A Nanobody Against a MarR-Type Domain, One Edit at a Time

The target is a protein from Novosphingobium that contains an HTH marR-type domain, and the sequence shown here may be only that one domain. MarR-type proteins are typically transcription regulators that bind DNA through a helix-turn-helix fold. The binder is a nanobody, a single antibody domain of 120 residues that usually meets its target through three loops, CDR1, CDR2 and CDR3. Both structures and outcomes are computed: a prediction model's score for the interface, not a laboratory assay, decides how each variant is judged. Whether any of these designs really binds is unknown.

Target sequence: MYEARRRRDTASPIKGLFGEPGWDILLDLFIARKTRTALQVSSVCAGAGLPSTTVLRWIARLEREGLIVRVADQEDARRRYVSLTAKGLRLTTSLLDAIGSIG

Starting binder sequence: QVQLQESGGGLVQPGGSLRLSCAASGSASYIFLMGWYRQDPGKGRELVALISSLGRTLYAGSVKGRFTISRDNAKNTVYLEMSSLKPEDTAVYYCNALGQISVGGFKAFWGQGTQVTVSS

Backbone model:
């Protein structure tokens, strides 16, 4: 196994799905799903405390990994909603169960 | 390494109110999620409330409408405002935090617990 590949899988928060913005987004969507709240992309960006371009890059990355999905609002195509996929829900639930945060 | 310190527990009459606080200190690089759990003797811990770093909240059904969780990110502190307390709210309340301690390393941290007793 290459050291660079191994280090990239475990060492870099920019690279990993478990970096600060990635996990903030996933956990926010997890809570929104549990409360049956439709969450707009703009709401995720506003709550993150980071430049919108940075948050949008993480959203795109999470979508590419199959963890979230974006859907355009039928009434306004400029407005987009985000939600966890089944895979994203399983990942967040499994991690939180494994560390004891949710009983 | 994150250390959590709860305060604000005590004895209160039914219908009363309490405010719990939990301050996080230490060397965690980021705290994603904070919350409160409670435990009766001989039972497992149950979720009371969670709050994400983005401010989104989740409550157990038994406390929704009576308890309010809030978070001061600048102070790394989470609060639980408890009102309309009932005898069944009697428990040890534990603060919990999910934090990143290193690149790729995540850990749940727990406080020592604070007793809340709702009794005549």
């Amino acid at each position: 196994m290459y050291e660079a590949r191994r280090r990239r899988d475990t060492a870099s928060p920019i690279k990993g799905l478990f970096g600060e913005p990635g996990w903030d987004i996933l956990l926010d969507l997890f809570i929104a799903r549990k409360t049956r709240t439709a969450l707009q992309v703009s709401s995720v960006c506003a709550g993150a405390g980071l430049p919108s371009t940075t948050v949008l890059r993480w959203i795109a990355r999470l979508e590419r990994e199959g963890l979230i999905v974006r859907v355009a609002d039928q009434e306004d195509a400029r407005r987009r909603y985000v939600s966890l996929t089944a895979k994203g829900l399983r990942l967040t639930t499994s991690l939180l169960d494994a560390i004891g945060s949710i009983g | 390494q994150v250390q959590l310190q709860e305060s604000g527990g005590g004895l209160v009459q039914p219908g009363g109110s309490l405010r719990l606080s939990c301050a996080a200190s230490g060397s965690a690089s980021y705290i994603f999620l904070m919350g409160w759990y409670r435990q009766d003797p001989g039972k497992g811990r149950e979720l009371v409330a969670l709050i994400s770093s983005l401010g989104r909240t989740l409550y157990a059904g038994s406390v929704k409408g009576r308890f309010t969780i809030s978070r001061d990110n600048a102070k790394n502190t989470v609060y639980l405002e408890m009102s309309s307390l009932k005898p069944e709210d009697t428990a040890v309340y534990y603060c919990n935090a999910l934090g990143q301690i290193s690149v790729g390393g995540f850990k749940a941290f727990w406080g020592q617990g604070t007793q809340v007793t709702v009794s005549s």

Numbering simply runs along each chain as shown, without an antibody numbering scheme.

The site on the target is largely helical. Its stretch from Glu20 to Ala32 offers acidic side chains (Glu20, Asp24, Asp28) interspersed with greasy ones (Trp23, Leu27, Ile31). Around it lie the target's Lys34, Leu39, Gly47 and Ile99. In the starting model, the binder's CDR1 places Tyr30 and Phe32 near the target's Glu20 and Asp24. Its CDR2 contributes Ser53, Leu54, Arg56 and Leu58, and its CDR3 contributes Leu98, Phe106 and Ala108. Each variant below carries one edit and is compared with the current lead, which at the outset is this starting design.

The first variant is Arg56Phe, in CDR2. Predicted affinity for the target after this edit is reduced, so the lead stays as it was. In the lead, the binder's Arg56 forms a salt bridge with the target's Asp28 and lies against Ile31, Ala32 and Leu39. The model gives Phe56 no reliable position, so its new contacts can't be read. A likely reason for the drop is that uncharged Phe cannot pair with the acid.

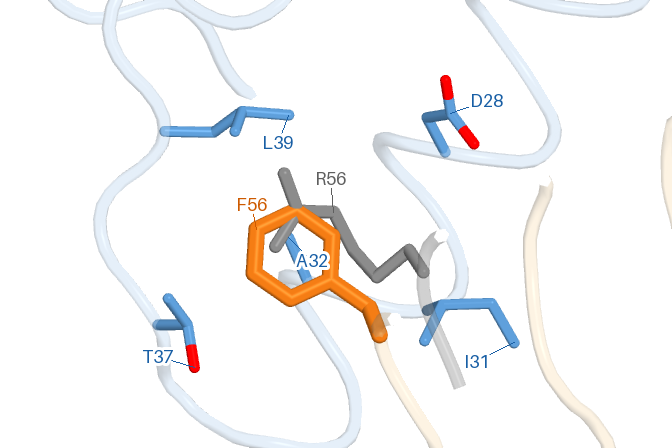
Close-up of Arg56Phe, with the old side chain in gray, the new one in orange and the target's Asp28, Ile31, Ala32, Thr37 and Leu39 in blue. The close-ups each come from a single predicted structure, whose polar contacts are dashed; the discussion ignores those that don't recur across predictions.

The next variant is Ser53Trp, also in CDR2. Against this target the edit is predicted to be unfavorable, and it is dropped. The binder's Ser53 is small and polar, and it hydrogen-bonds to the target's Asp24. Trp53 is not placed with confidence. It is probably too bulky for a spot that suits a small side chain.

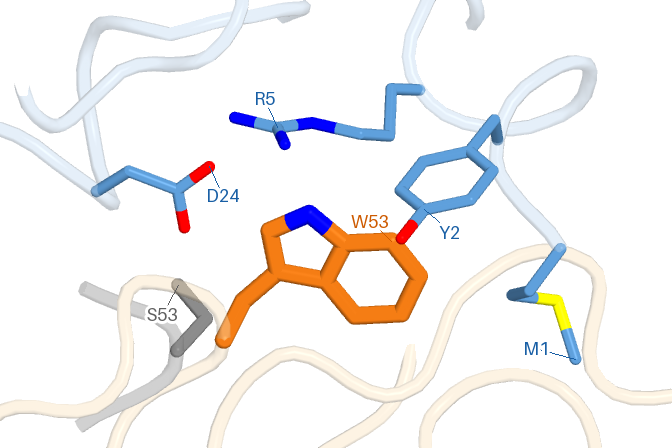
Close-up of Ser53Trp, with the target's Met1, Tyr2, Arg5 and Asp24.

Val103Ala trims a side chain in CDR3. The modelled verdict is that it makes the binder bind the target no differently, and the lead is kept. Neither Val103 nor Ala103 holds a lasting contact with the target. The pose does shift, but a residue that isn't touching the target plausibly has little to lose by shrinking.

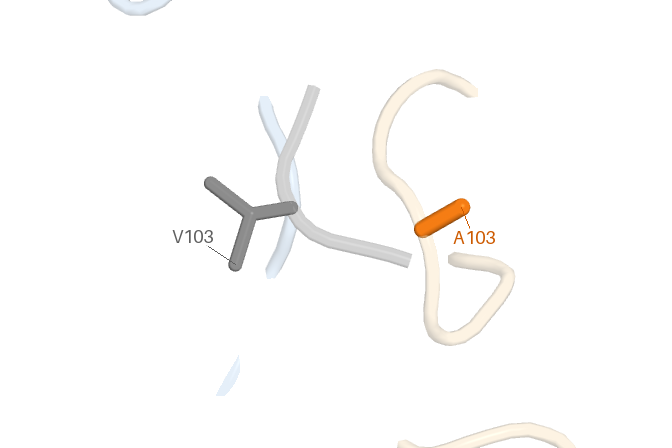
Close-up of Val103Ala, with the old binder laid onto the new pose; no target residue is close enough to be drawn.

Leu50Phe enlarges a side chain at the start of CDR2. With it introduced, the computed affinity of the binder for the target falls, and the lead is unchanged. The binder's Leu50 only grazes the target's Ile102, and Phe50 has no dependable pose. The contacts do not explain this loss.

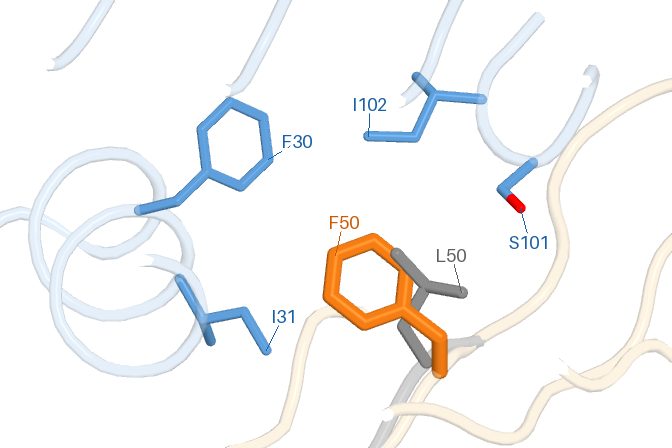
Close-up of Leu50Phe, laid onto the earlier design's pose, with the target's Phe30, Ile31, Ser101 and Ile102.

Gln100Glu exchanges a neutral CDR3 side chain for a negatively charged one of similar size. With this edit applied, binding to the target is presumably reduced, and the variant is set aside. The binder's Gln100 makes only slight contact with the target's Glu20, and Glu100 is not confidently placed. Repulsion between two negative charges would fit the result.

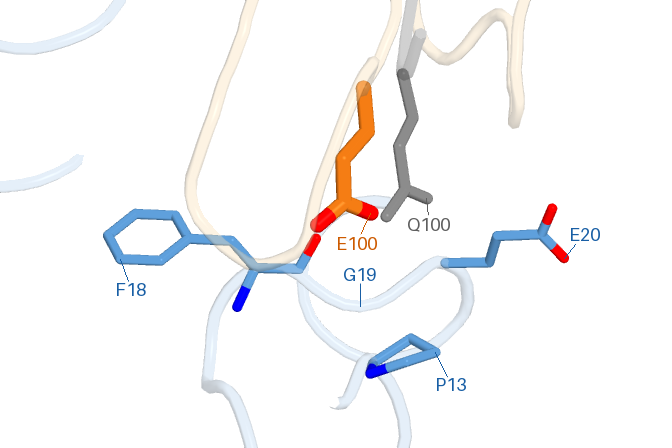
Close-up of Gln100Glu, laid onto the earlier design's pose, with the target's Pro13, Phe18, Gly19 and Glu20.

Leu54Phe puts an aromatic ring in CDR2. Predicted affinity for the target is much improved, and this variant becomes the current lead. The binder's Leu54 touches the target's Asp28 and Gly47. Phe54 reaches Asp24, Ile25, Asp28, Gly47 and Ala48, and as the pose shifts, the binder's Ser52 gains a hydrogen bond to Asp28. The larger ring probably helps by covering more of the surface.

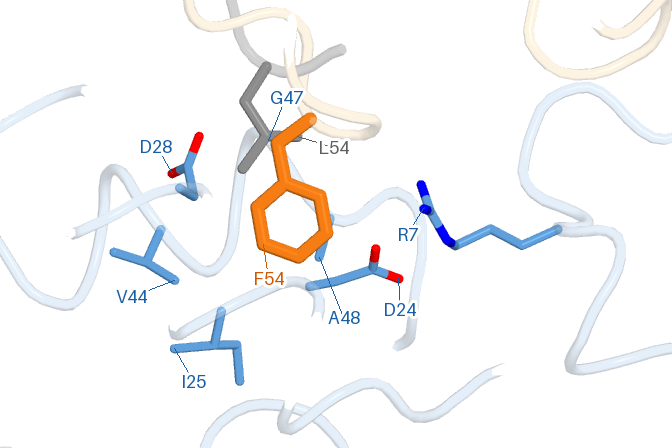
Close-up of Leu54Phe, with the target's Arg7, Asp24, Ile25, Asp28, Val44, Gly47 and Ala48.

Leu58Ile, at the end of CDR2, changes only where the side chain branches. Against the target it is predicted to be strongly unfavorable, so the Phe54 design remains the lead. The binder's Leu58 lies against the target's Lys34, while Ile58 gets no trustworthy position. The two side chains are equally greasy and equal in size, so shape may matter here, but the contacts do not account for so large a drop.

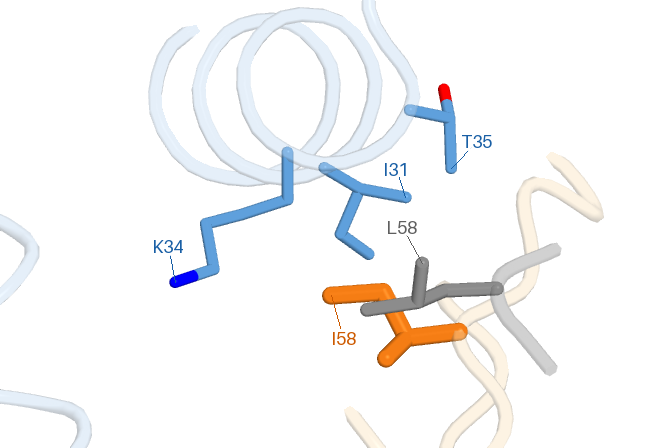
Close-up of Leu58Ile, with the target's Ile31, Lys34 and Thr35.

Tyr30Phe removes a single hydroxyl group in CDR1. The model's verdict is that it makes the binder bind the target much worse, and the lead is retained. The binder's Tyr30 packs against the target's Asp24 and hydrogen-bonds to it. Phe30 touches Glu20 instead, in a shifted pose, and the hydrogen bond is gone. Phe keeps the ring but has no polar group to offer an acid, which is the likely cost.

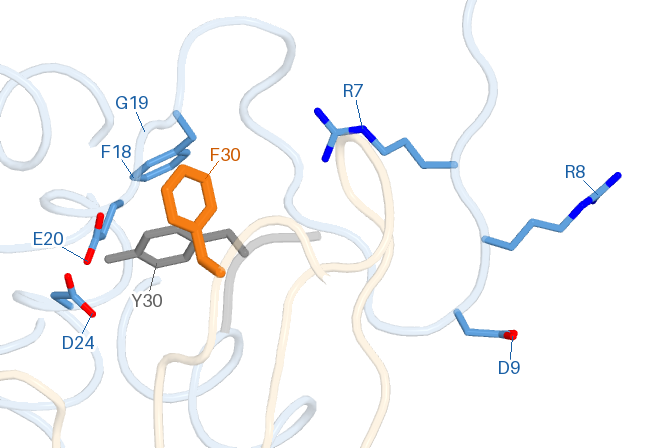
Close-up of Tyr30Phe, with the target's Arg7, Arg8, Asp9, Phe18, Gly19, Glu20 and Asp24.

Arg56Ala returns to the CDR2 arginine and cuts it back to a methyl group. With it introduced, the predicted affinity of the binder for the target falls sharply, and the lead stands. The lead's Arg56 still has its salt bridge to the target's Asp28 and its contacts with Ile31, Ala32 and Leu39. Ala56 has no reliable pose, but it is too short and too neutral to replace them. As with Phe at this position, losing the positive charge is the plausible fault.

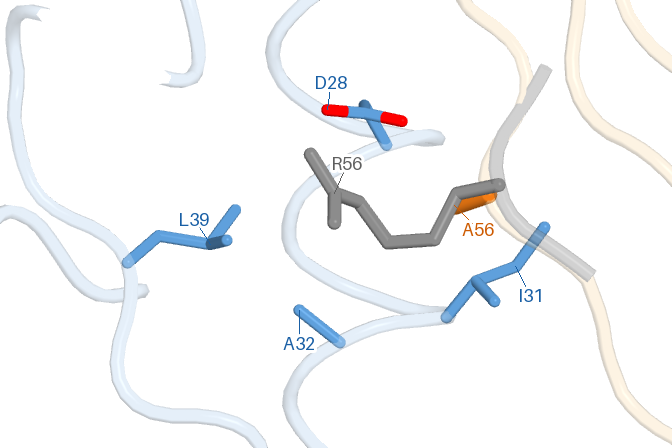
Close-up of Arg56Ala, laid onto the earlier design's pose, with the target's Asp28, Ile31, Ala32 and Leu39.

Tyr30His changes the same CDR1 position as Tyr30Phe, this time to a polar ring. With this edit applied, binding to the target is presumably enhanced, and the variant becomes the current lead. The binder's His30 keeps the hydrogen bond to the target's Asp24 and packs on both Asp24 and Glu20, though the pose shifts. Histidine can also carry a positive charge, which may suit a spot beside two acids.

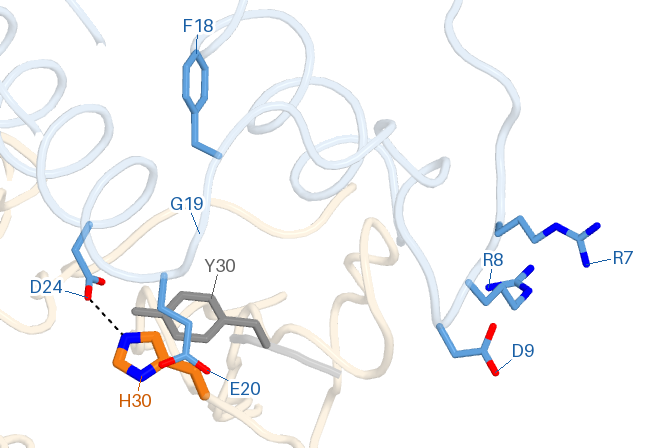
Close-up of Tyr30His, with the target's Arg7, Arg8, Asp9, Phe18, Gly19, Glu20 and Asp24.

Ala108Pro stiffens a position late in CDR3. Predicted affinity for the target is essentially unchanged, so the His30 design stays in the lead. Pro108 rests on the target's Ile99 just as Ala108 does. Elsewhere, the binder's Leu58 picks up the target's Thr35, with no visible benefit.

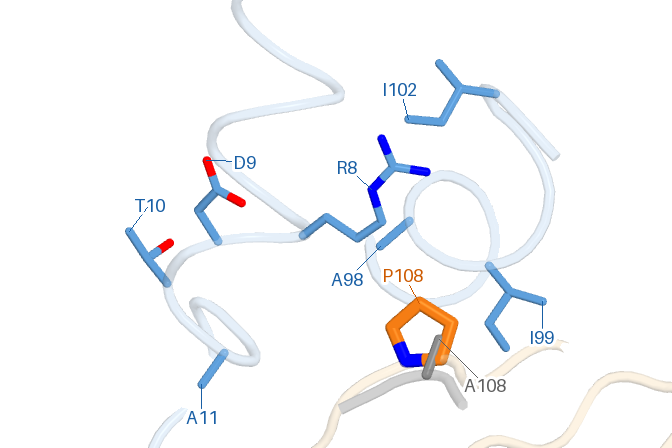
Close-up of Ala108Pro, with the target's Arg8, Asp9, Thr10, Ala11, Ala98, Ile99 and Ile102.

Phe54Trp tries a still larger aromatic in CDR2. Against the target it is predicted to be unfavorable, and Phe54 is kept. In the current lead, the binder's Phe54 touches the target's Asp24, Ile25, Asp28, Val44, Gly47 and Ala48. Trp54 keeps all of these except Val44, and the binder's Leu98 loses the target's Leu95. The ring may simply be larger than this spot accommodates well.

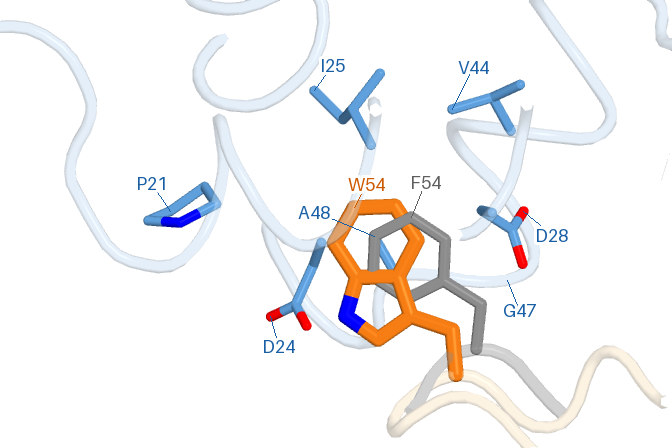
Close-up of Phe54Trp, with the target's Pro21, Asp24, Ile25, Asp28, Val44, Gly47 and Ala48.

Phe54Val goes the other way, to a small, branched side chain. The modelled outcome is that it makes the binder bind the target worse, and the lead is unchanged. Val54 touches only the target's Cys45 and Ala48. The pose shifts, the binder's Ser52 loses its hydrogen bond to Asp28, and Leu98 again loses Leu95. Val is probably too small to cover what Phe covers.

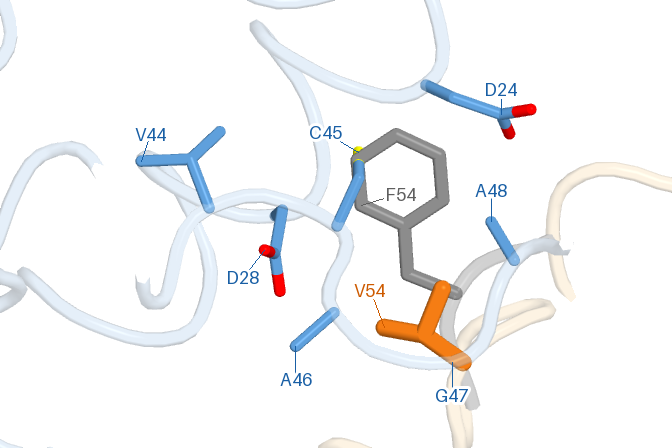
Close-up of Phe54Val, with the target's Asp24, Asp28, Val44, Cys45, Ala46, Gly47 and Ala48.

Arg56Gly strips the CDR2 arginine of its side chain altogether. With it introduced, the computed affinity of the binder for the target drops steeply, and the edit is rejected. Only faint contact with the target's Asp28 and Ile31 survives, in a shifted pose. Glycine has neither the charge nor the length to stand in for arginine, which probably explains the loss.

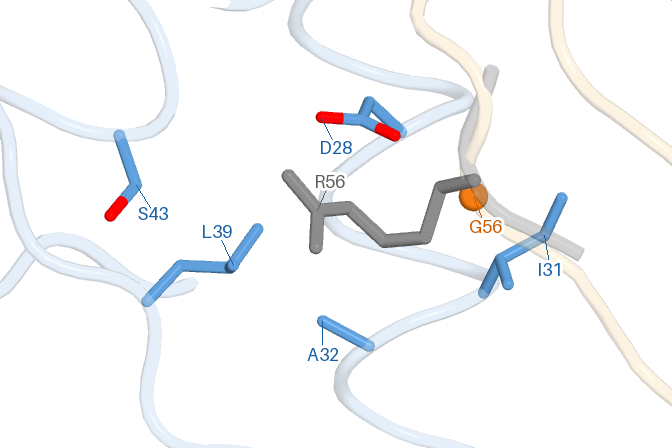
Close-up of Arg56Gly, with the target's Asp28, Ile31, Ala32, Leu39 and Ser43.

Phe109Ile replaces an aromatic near the end of CDR3. With this edit applied, binding to the target is presumably maintained, and the lead is left alone. Neither side chain has a stable contact with the target, which fits the small effect. The binder's Leu58 again gains Thr35.

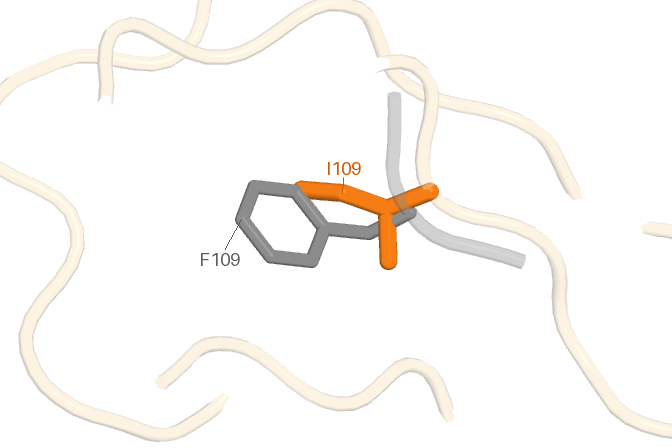
Close-up of Phe109Ile; no target residue is close enough to be drawn.

His30Val places a greasy side chain at the CDR1 position. Predicted affinity for the target is reduced, and His30 remains. Val30 still packs on the target's Glu20, but the pose shifts and both the packing and the hydrogen bond to Asp24 disappear. The binder's Leu58 gains Thr35 here too, without rescuing the variant. Like Phe30, Val30 has no polar group for the acid.

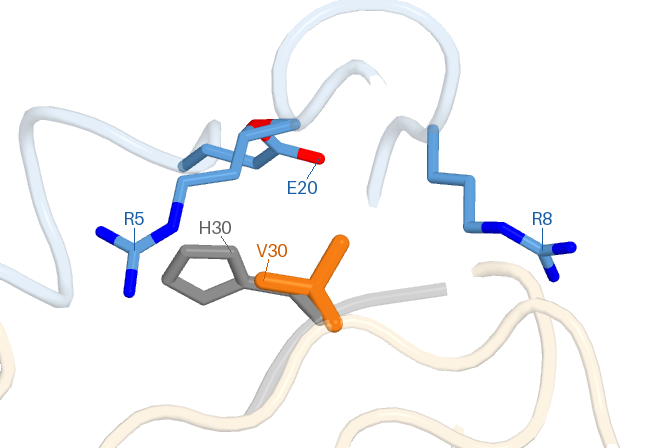
Close-up of His30Val, with the old binder laid onto the new pose and the target's Arg5, Arg8 and Glu20.

Lys107Arg swaps one positively charged CDR3 side chain for another. Against the target it is predicted to have essentially no effect, and the lead is not replaced. Lys107 has no steady partner on the target, and Arg107 merely brushes Ile99, while the binder's Leu58 gains Thr35. With charge preserved and so little contact, a small effect is unsurprising.

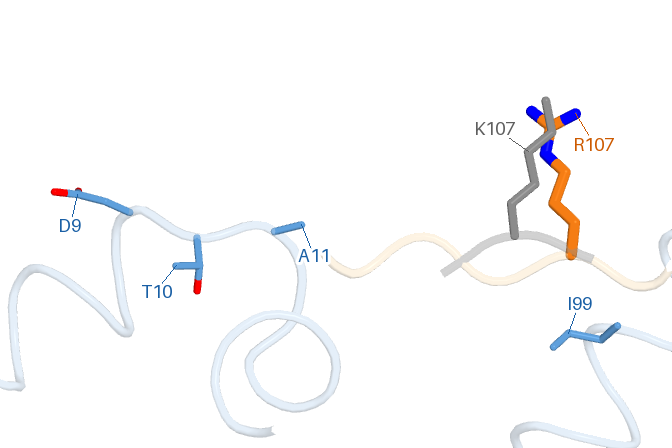
Close-up of Lys107Arg, with the target's Asp9, Thr10, Ala11 and Ile99.

The overall best is therefore the starting design with two edits, Leu54Phe and Tyr30His. It is predicted to bind far better than the start, though the model is only moderately confident in its interface.

Final binder sequence: QVQLQESGGGLVQPGGSLRLSCAASGSASHIFLMGWYRQDPGKGRELVALISSFGRTLYAGSVKGRFTISRDNAKNTVYLEMSSLKPEDTAVYYCNALGQISVGGFKAFWGQGTQVTVSS

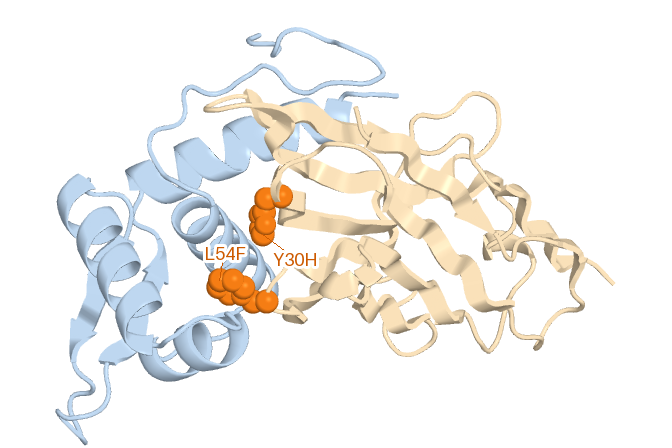
The whole final complex, with the target in pale blue, the binder in pale orange and the side chains that differ from the start shown as orange spheres.

What this target wants, as far as the predictions show, is a binder that answers its acids with polar or positive groups and covers the greasy surface between them. At binder position 56, they favor arginine, which pairs with the target's Asp28; Phe, Ala and Gly all lose out. At position 30, they favor a ring that can hydrogen-bond to Asp24, with His ahead of Tyr, while Phe and Val fare worse. At position 54, they favor Phe over the smaller Leu and Val and the larger Trp.

Other lessons rest on one edit each. The predictions favor keeping small, polar Ser53 rather than Trp, and Leu at positions 50 and 58, though the contacts don't say why. They also caution against a negative charge at position 100, near the target's Glu20. Positions 103, 107, 108 and 109 tolerate the single changes tried, so they look less critical. The binder's Phe32 and Phe106 also pack on the target, but no edit tests them. Finally, an added contact is not always a gain: Leu58 reaches Thr35 in several variants, and none of them is predicted to beat the lead.